Editing a nanobody against Podospora NADH-ubiquinone oxidoreductase

The surface covered by this nanobody ran from a helix, across neighbouring strands, to a short loop of its target, NADH-ubiquinone oxidoreductase from Podospora. It offered a mixture of hydrophobic side chains, charged groups and exposed backbone.

Here was the target sequence: MSGRYAFAKGLKEVRFLFCQTGEHSAATRSFLSRAYPIMKKNNPSTPIMLREAQGTLPKIYARYGLGQEKSQSLEGLSDKQIEDAVTQLVKNETS

And here was the starting nanobody: DVQLQASGGGSVQAGGSLRLSCVASQNIDKFLFTGWYRQVPGSQRERVALILHDQIRYAGSVEGRFTISRDNAKNSIYLQMNNLKPEDSAVYYCRAGSAKSYWGQGTQVTVSS

A model of the two together, with the target as the first chain:
């Protein structure tokens, strides 16, 4: 499960939005606490932006080549569901 | 629950330096964030400095003068405050957490001209 964050070649940037205290972001904070070091270690040249702000609902953005971007709300997801959503976005090769 | 205890506040003249310390009752090395906030009476707490894993953010008003750091072996978070100004006077609070977050008790910093 953890330790498999080999990003797709076309992934240019990942951004995580979340709140520092809100319950809606608790699972996202838990995921980032364990997974961010692994993602950074395995993908040292890919920017991973942590955008913490009070009241911000949890969301991930993935930016790909040719100006393409995908996003997904993480609100209401469990830690495992967040893992799956992140994996889908970071391993995605867009055309 | 994690207990956070802040210390190191005091009175200094403008241009002076202080170092704040915050000791956690548990291991903090896996926390998503650690940081310092400050509050002037009648205002909301404002973020001064924050460590999010390997990313550090400062309020614009303190950048270049304050340095946040942590020592995971001592379960401690530090704020080195240099070139202090009267507008830096406030109660300073440390904060840390991941899914849950915790506040320390405040420590008063007073900067006089």
């Amino acid at each position: 499960m953890s330790g498999r964050y080999a990003f797709a070649k076309g992934l240019k940037e990942v951004r995580f939005l979340f709140c520092q205290t809100g319950e809606h972001s608790a699972a996202t904070r838990s995921f980032l606490s364990r997974a961010y070091p692994i993602m950074k270690k395995n993908n040292p040249s890919t920017p991973i932006m942590l955008r913490e702000a009070q009241g911000t609902l949890p969301k991930i953005y993935a930016r790909y080549g040719l100006g393409q971007e995908k996003s997904q709300s993480l609100e209401g997801l469990s830690d495992k569901q967040i893992e799956d959503a992140v994996t889908q976005l970071v391993k995605n090769e867009t055309s | 629950d994690v207990q956070l205890q802040a210390s190191g506040g005091g009175s200094v003249q403008a241009g002076g330096s202080l170092r704040l310390s915050c000791v956690a009752s548990q291991n903090i090395d896996k926390f998503l964030f650690t940081g310092w906030y400050r509050q002037v009476p009648g205002s909301q707490r404002e973020r001064v400095a924050l460590i999010l894993h390997d990313q550090i953010r400062y309020a614009g008003s303190v950048e270049g003068r304050f340095t946040i750091s942590r020592d995971n072996a001592k379960n401690s978070i530090y704020l080195q405050m240099n070139n202090l100004k009267p507008e830096d006077s406030a109660v300073y609070y440390c904060r840390a957490g991941s899914a849950k977050s915790y506040w320390g008790q405040g420590t008063q910093v007073t900067v006089s001209s």

We will number residues sequentially along each chain, without an antibody numbering scheme. Each mutant was made from the working design, meaning the best one so far, and compared with it. Every structure, and every gain, loss or tie, was computed rather than measured.

Mutant 1. We begin in CDR2, with H53->D. The binder's histidine hydrogen-bonded to the backbone of target L32 and rested against target S33, Y36 and P37. The edit was predicted to be deleterious. No reliable pose emerged, so we can only infer that a short, charged aspartate was a poor substitute for the ring lying along the helix.

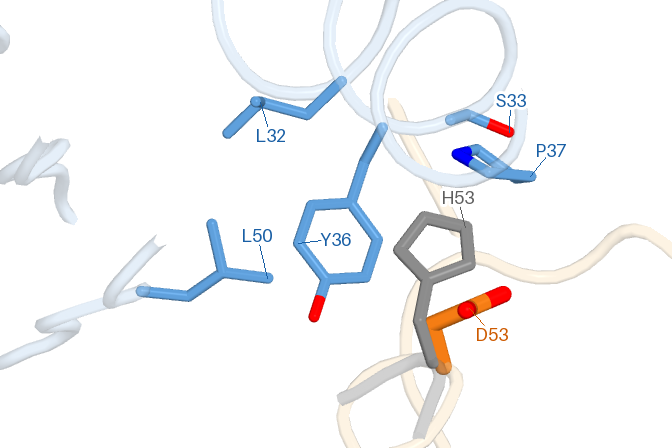
H53->D is shown with the old side chain in gray, the new one in orange, and target L32, S33, Y36 and P37 in blue. These views use one predicted model apiece and draw its polar contacts as dashes; the description keeps to bonds found in a majority of the models.

Mutant 2. Next door, D54->K reversed the charge of a binder residue that both touched and hydrogen-bonded to target Y36. This mutant came out far behind in the prediction and could not be placed with confidence. Lysine cannot accept a hydrogen bond from tyrosine, and it may also have been repelled by target K40.

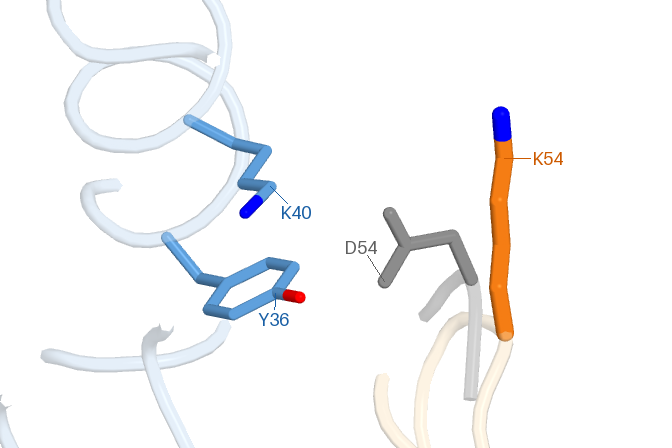
D54->K is shown beside target Y36 and K40.

Mutant 3. H53->Y put a larger ring in place of the binder histidine that met the target helix at L32, S33, Y36 and P37. The prediction put it behind, with an uncertain pose. Since aspartate had also lost, histidine's particular size and hydrogen-bonding geometry probably mattered more than simply having a ring.

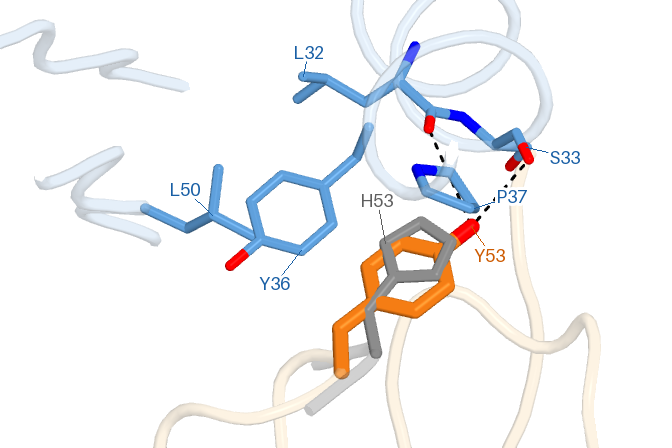
H53->Y appears with target L32, S33, Y36 and P37.

Mutant 4. In CDR1, K30->S shortened a binder residue whose backbone hydrogen-bonded to target S33. The edit was predicted to be neutral and was not kept. The bond survived, as one might expect when the side chain takes no part, although binder L52 lost its contact with target F18.

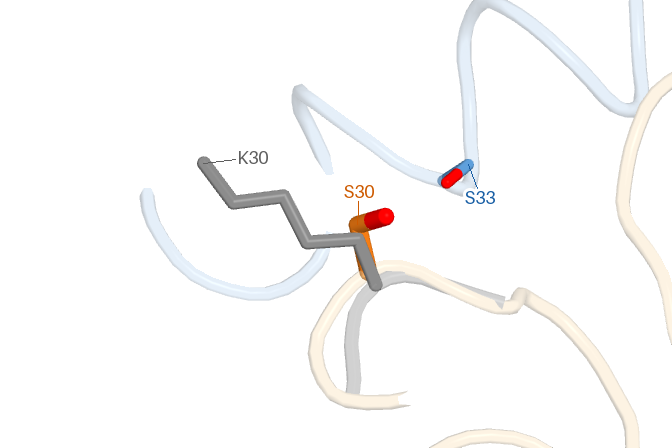
K30->S is drawn next to target S33.

Mutant 5. Now consider Q55->W in CDR2. The binder's glutamine hydrogen-bonded to target Y36 and to the backbone of target I48 and L50, and also leaned on that leucine. Tryptophan came out behind in the prediction, without a dependable pose. A slim amide can both donate and accept hydrogen bonds, and the bulky indole probably could not bridge helix and strand in the same way.

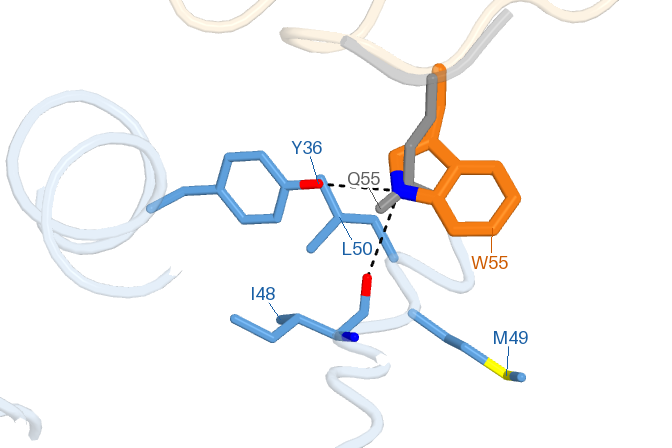
Q55->W is shown among target Y36, I48, M49 and L50.

Mutant 6. R57->T replaced a CDR2 arginine that hydrogen-bonded to the backbone of target E52. The prediction was a tie, so the starting sequence remained the working design. Threonine made no consistent contact with the target, which suggested that the arginine's bond was dispensable.

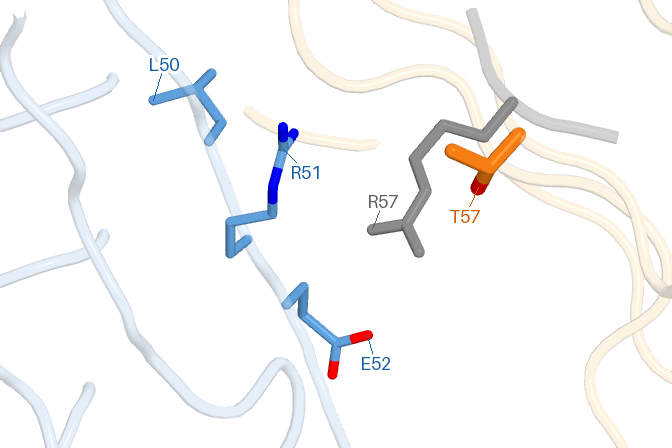
R57->T appears alongside target L50, R51 and E52.

Mutant 7. Over in CDR3, S101->V changed a serine that only grazed target Q20 and T21. It was predicted to be neutral, and serine stayed. Valine brushed those residues and target R29, while binder L50 gained contact with target E52. The valine presumably buried too little surface to matter.

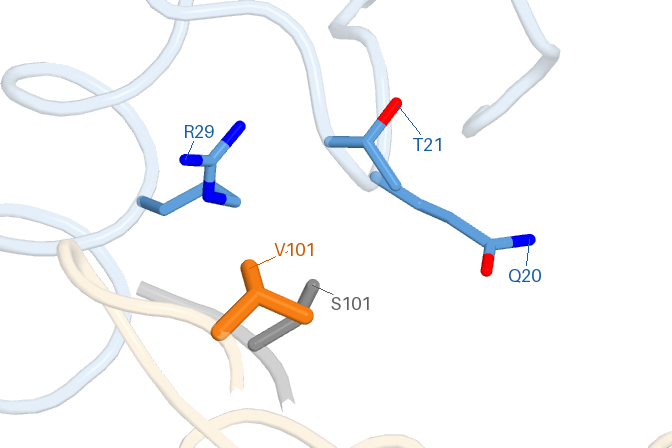
S101->V is drawn with target Q20, T21 and R29.

Mutant 8. L52->M altered the CDR2 leucine that sat against target F18 and L50 on the strands. This mutant came out ahead in the prediction and became the working design. Methionine kept both contacts and reached target E52, which binder L50 now touched too. Its longer, more flexible chain may have followed the strand surface more closely.

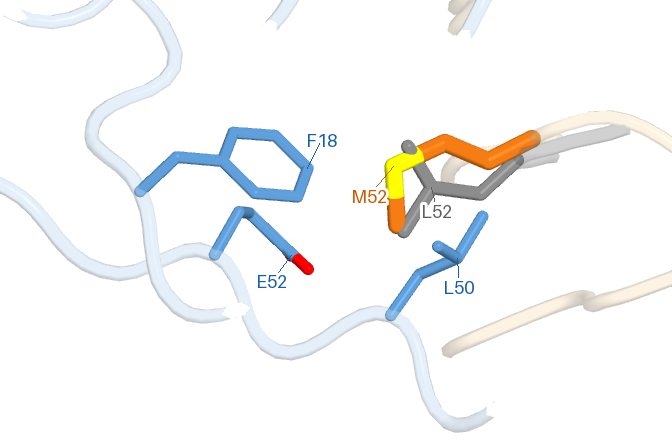
L52->M is shown against target F18, L50 and E52.

Mutant 9. In CDR1, L32->I moved the branch point of a binder leucine nestled among target F18, R29, L32 and S33. The predicted effect was deleterious. Isoleucine held on to target F18 and L32 but lost R29 and S33, and binder M52 parted from target F18. Branching nearer the backbone apparently fitted less well between helix and strand, despite similar hydrophobicity.

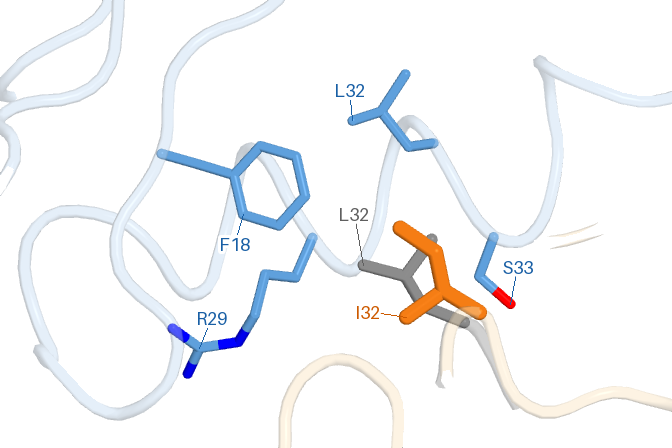
Binder L32->I appears among target F18, R29, L32 and S33.

Mutant 10. One position along, F33->L removed a binder ring that made only glancing contact with target Q20 and R29 in the working design. The edit was predicted to be beneficial and was carried forward. Leucine settled against target Q20, and binder R95 gained a hydrogen bond to that residue's backbone. The smaller side chain may have fitted the loop better, even though binder R95 now lay near the like charge of target R29 and binder M52 lost target F18.

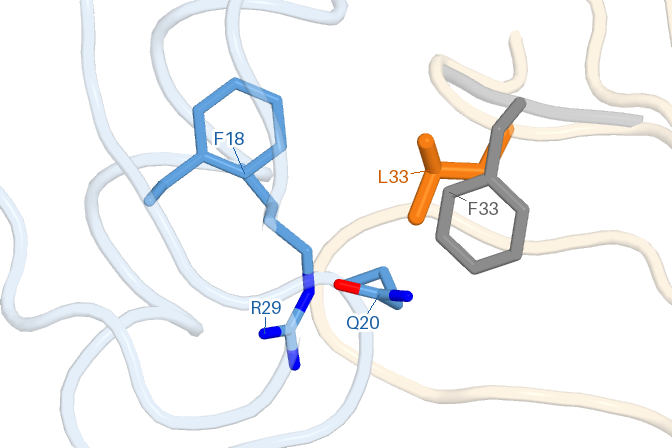
F33->L is drawn beside target F18, Q20 and R29.

Mutant 11. A99->L enlarged a CDR3 alanine that touched target A26 and hydrogen-bonded through its backbone to target R29. The mutant fell far behind in the prediction. Leucine retained both interactions, so the contacts did not explain the loss. Crowding against the helix was one possibility.

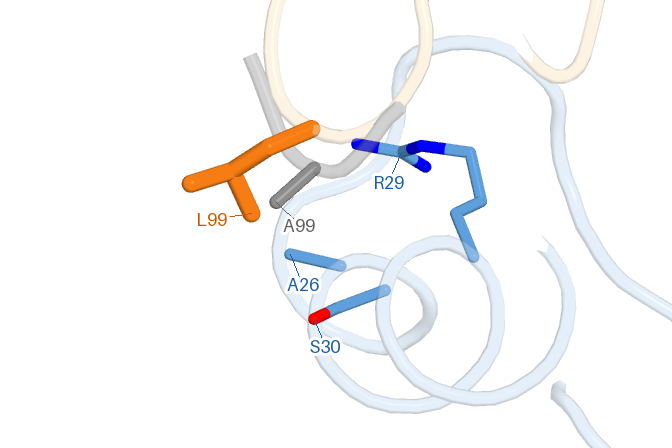
A99->L is shown with target A26, R29 and S30.

Mutant 12. Beside it, S98->R replaced a binder serine that hydrogen-bonded to target R29 through its backbone and to target S33 through its hydroxyl. Arginine was predicted to be deleterious. The backbone bond remained, but target S33 lost its bonds to both this position and binder K30, and binder R57 no longer rested on target E52. A small hydroxyl probably suited this spot better than a long cation near target R29.

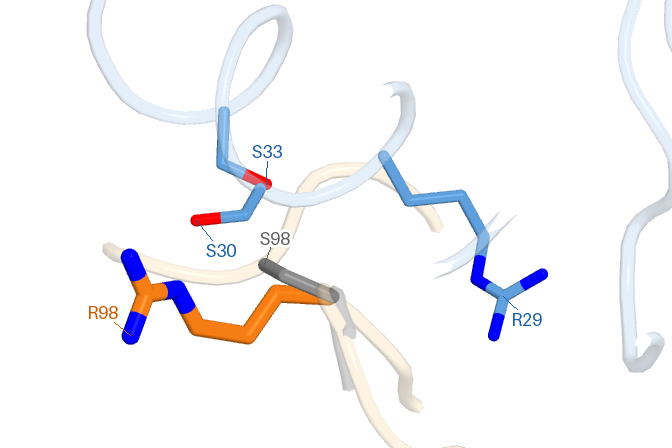
S98->R appears next to target R29, S30 and S33.

Mutant 13. Back in CDR2 came R57->K. By now the binder's arginine lay against target E52 and formed a salt bridge with it, close to the positive charge of target R51. The two designs came out level in the prediction, and arginine stayed. Lysine preserved the interactions with target E52 and added a hydrogen bond to its backbone. Taken with the earlier threonine, this suggested a tolerant position.

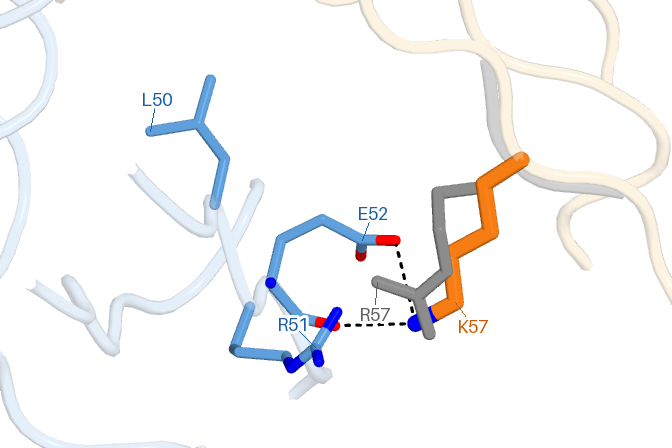
R57->K is drawn alongside target L50, R51 and E52.

Mutant 14. In CDR3, R95->F exchanged the arginine that hydrogen-bonded to the backbone of target Q20 and sat near target R29. The prediction placed this mutant far ahead, and it became the working design. Phenylalanine lay against target Q20 and T21, and binder Y37 gained a hydrogen bond to that glutamine. Binder L33 shifted from target Q20 to F18 and E52, while binder M52 and R57 stopped packing against that glutamate. Relief of charge repulsion and a flat ring covering the loop probably both helped.

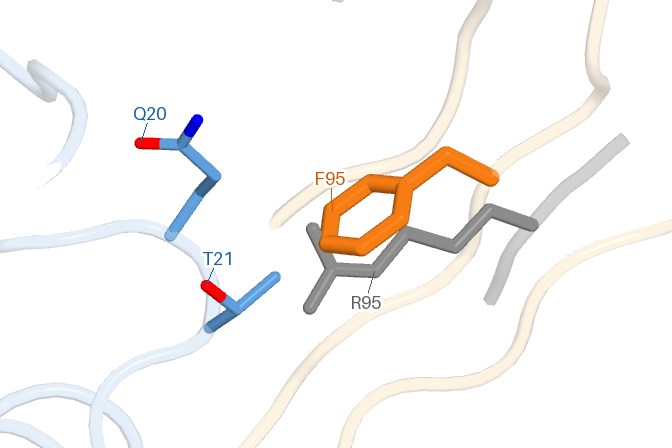
R95->F is shown beside target Q20 and T21.

Mutant 15. K30->H revisited the CDR1 lysine whose backbone bonded to target S33. It made no appreciable difference in the prediction and was not adopted. Histidine kept the bond, as serine had, again suggesting that the backbone did the work here.

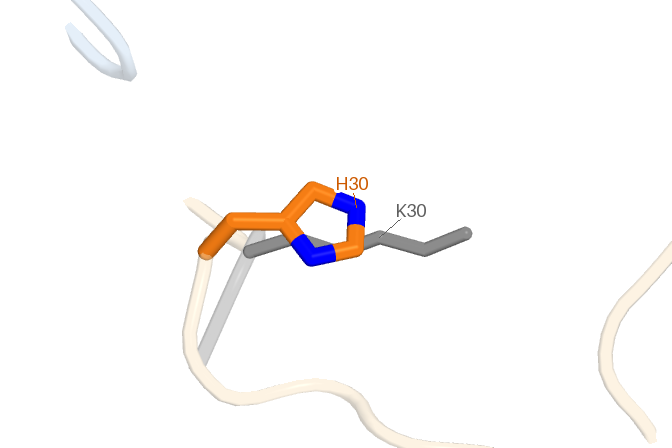
K30->H is shown with no target residue near enough to draw.

Mutant 16. L33->I reshaped the CDR1 leucine that now touched target F18 and E52. The edit was predicted to be neutral, so leucine remained. Isoleucine contacted target Q20 instead, while binder M52 regained target F18. These exchanges may have balanced out, with either medium-sized aliphatic side chain fitting the space.

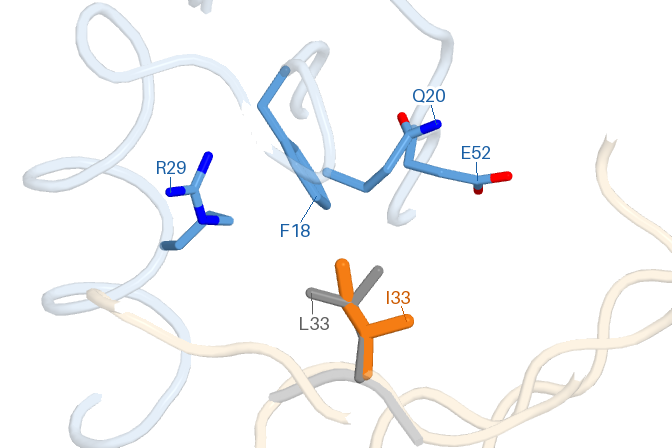
L33->I appears among target F18, Q20, R29 and E52.

The best design overall was therefore mutant 14, carrying F33->L + L52->M + R95->F. It came out far ahead of the start in the prediction, with a confidently modelled interface.

Here was its sequence: DVQLQASGGGSVQAGGSLRLSCVASQNIDKFLLTGWYRQVPGSQRERVALIMHDQIRYAGSVEGRFTISRDNAKNSIYLQMNNLKPEDSAVYYCFAGSAKSYWGQGTQVTVSS

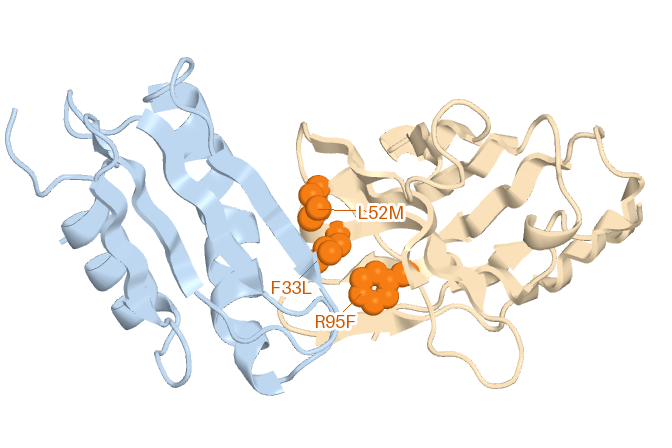
The whole final complex shows the target in pale blue and the binder in pale orange, with the side chains from F33->L + L52->M + R95->F as orange spheres.

So what did this target want from a binder? Over its loop at Q20 and T21, the predictions strongly favored phenylalanine over arginine at binder position 95. Toward the strands, they favored methionine at binder 52 and a medium aliphatic side chain at binder 33, with leucine at binder 32 reaching across to the helix.

Along the helix and adjoining strand, they favored keeping the binder's polar contacts: the compact ring of H53, the carboxylate of D54, the amide of Q55 and the hydroxyl of S98, with a small alanine at 99. Binder positions 30, 57 and 101 tolerated the edits tried. The things to avoid in the binder, by these predictions, were aspartate or tyrosine at 53, isoleucine at 32, bulk at 55 or 98 and, above all, lysine at 54, arginine at 95 and leucine at 99.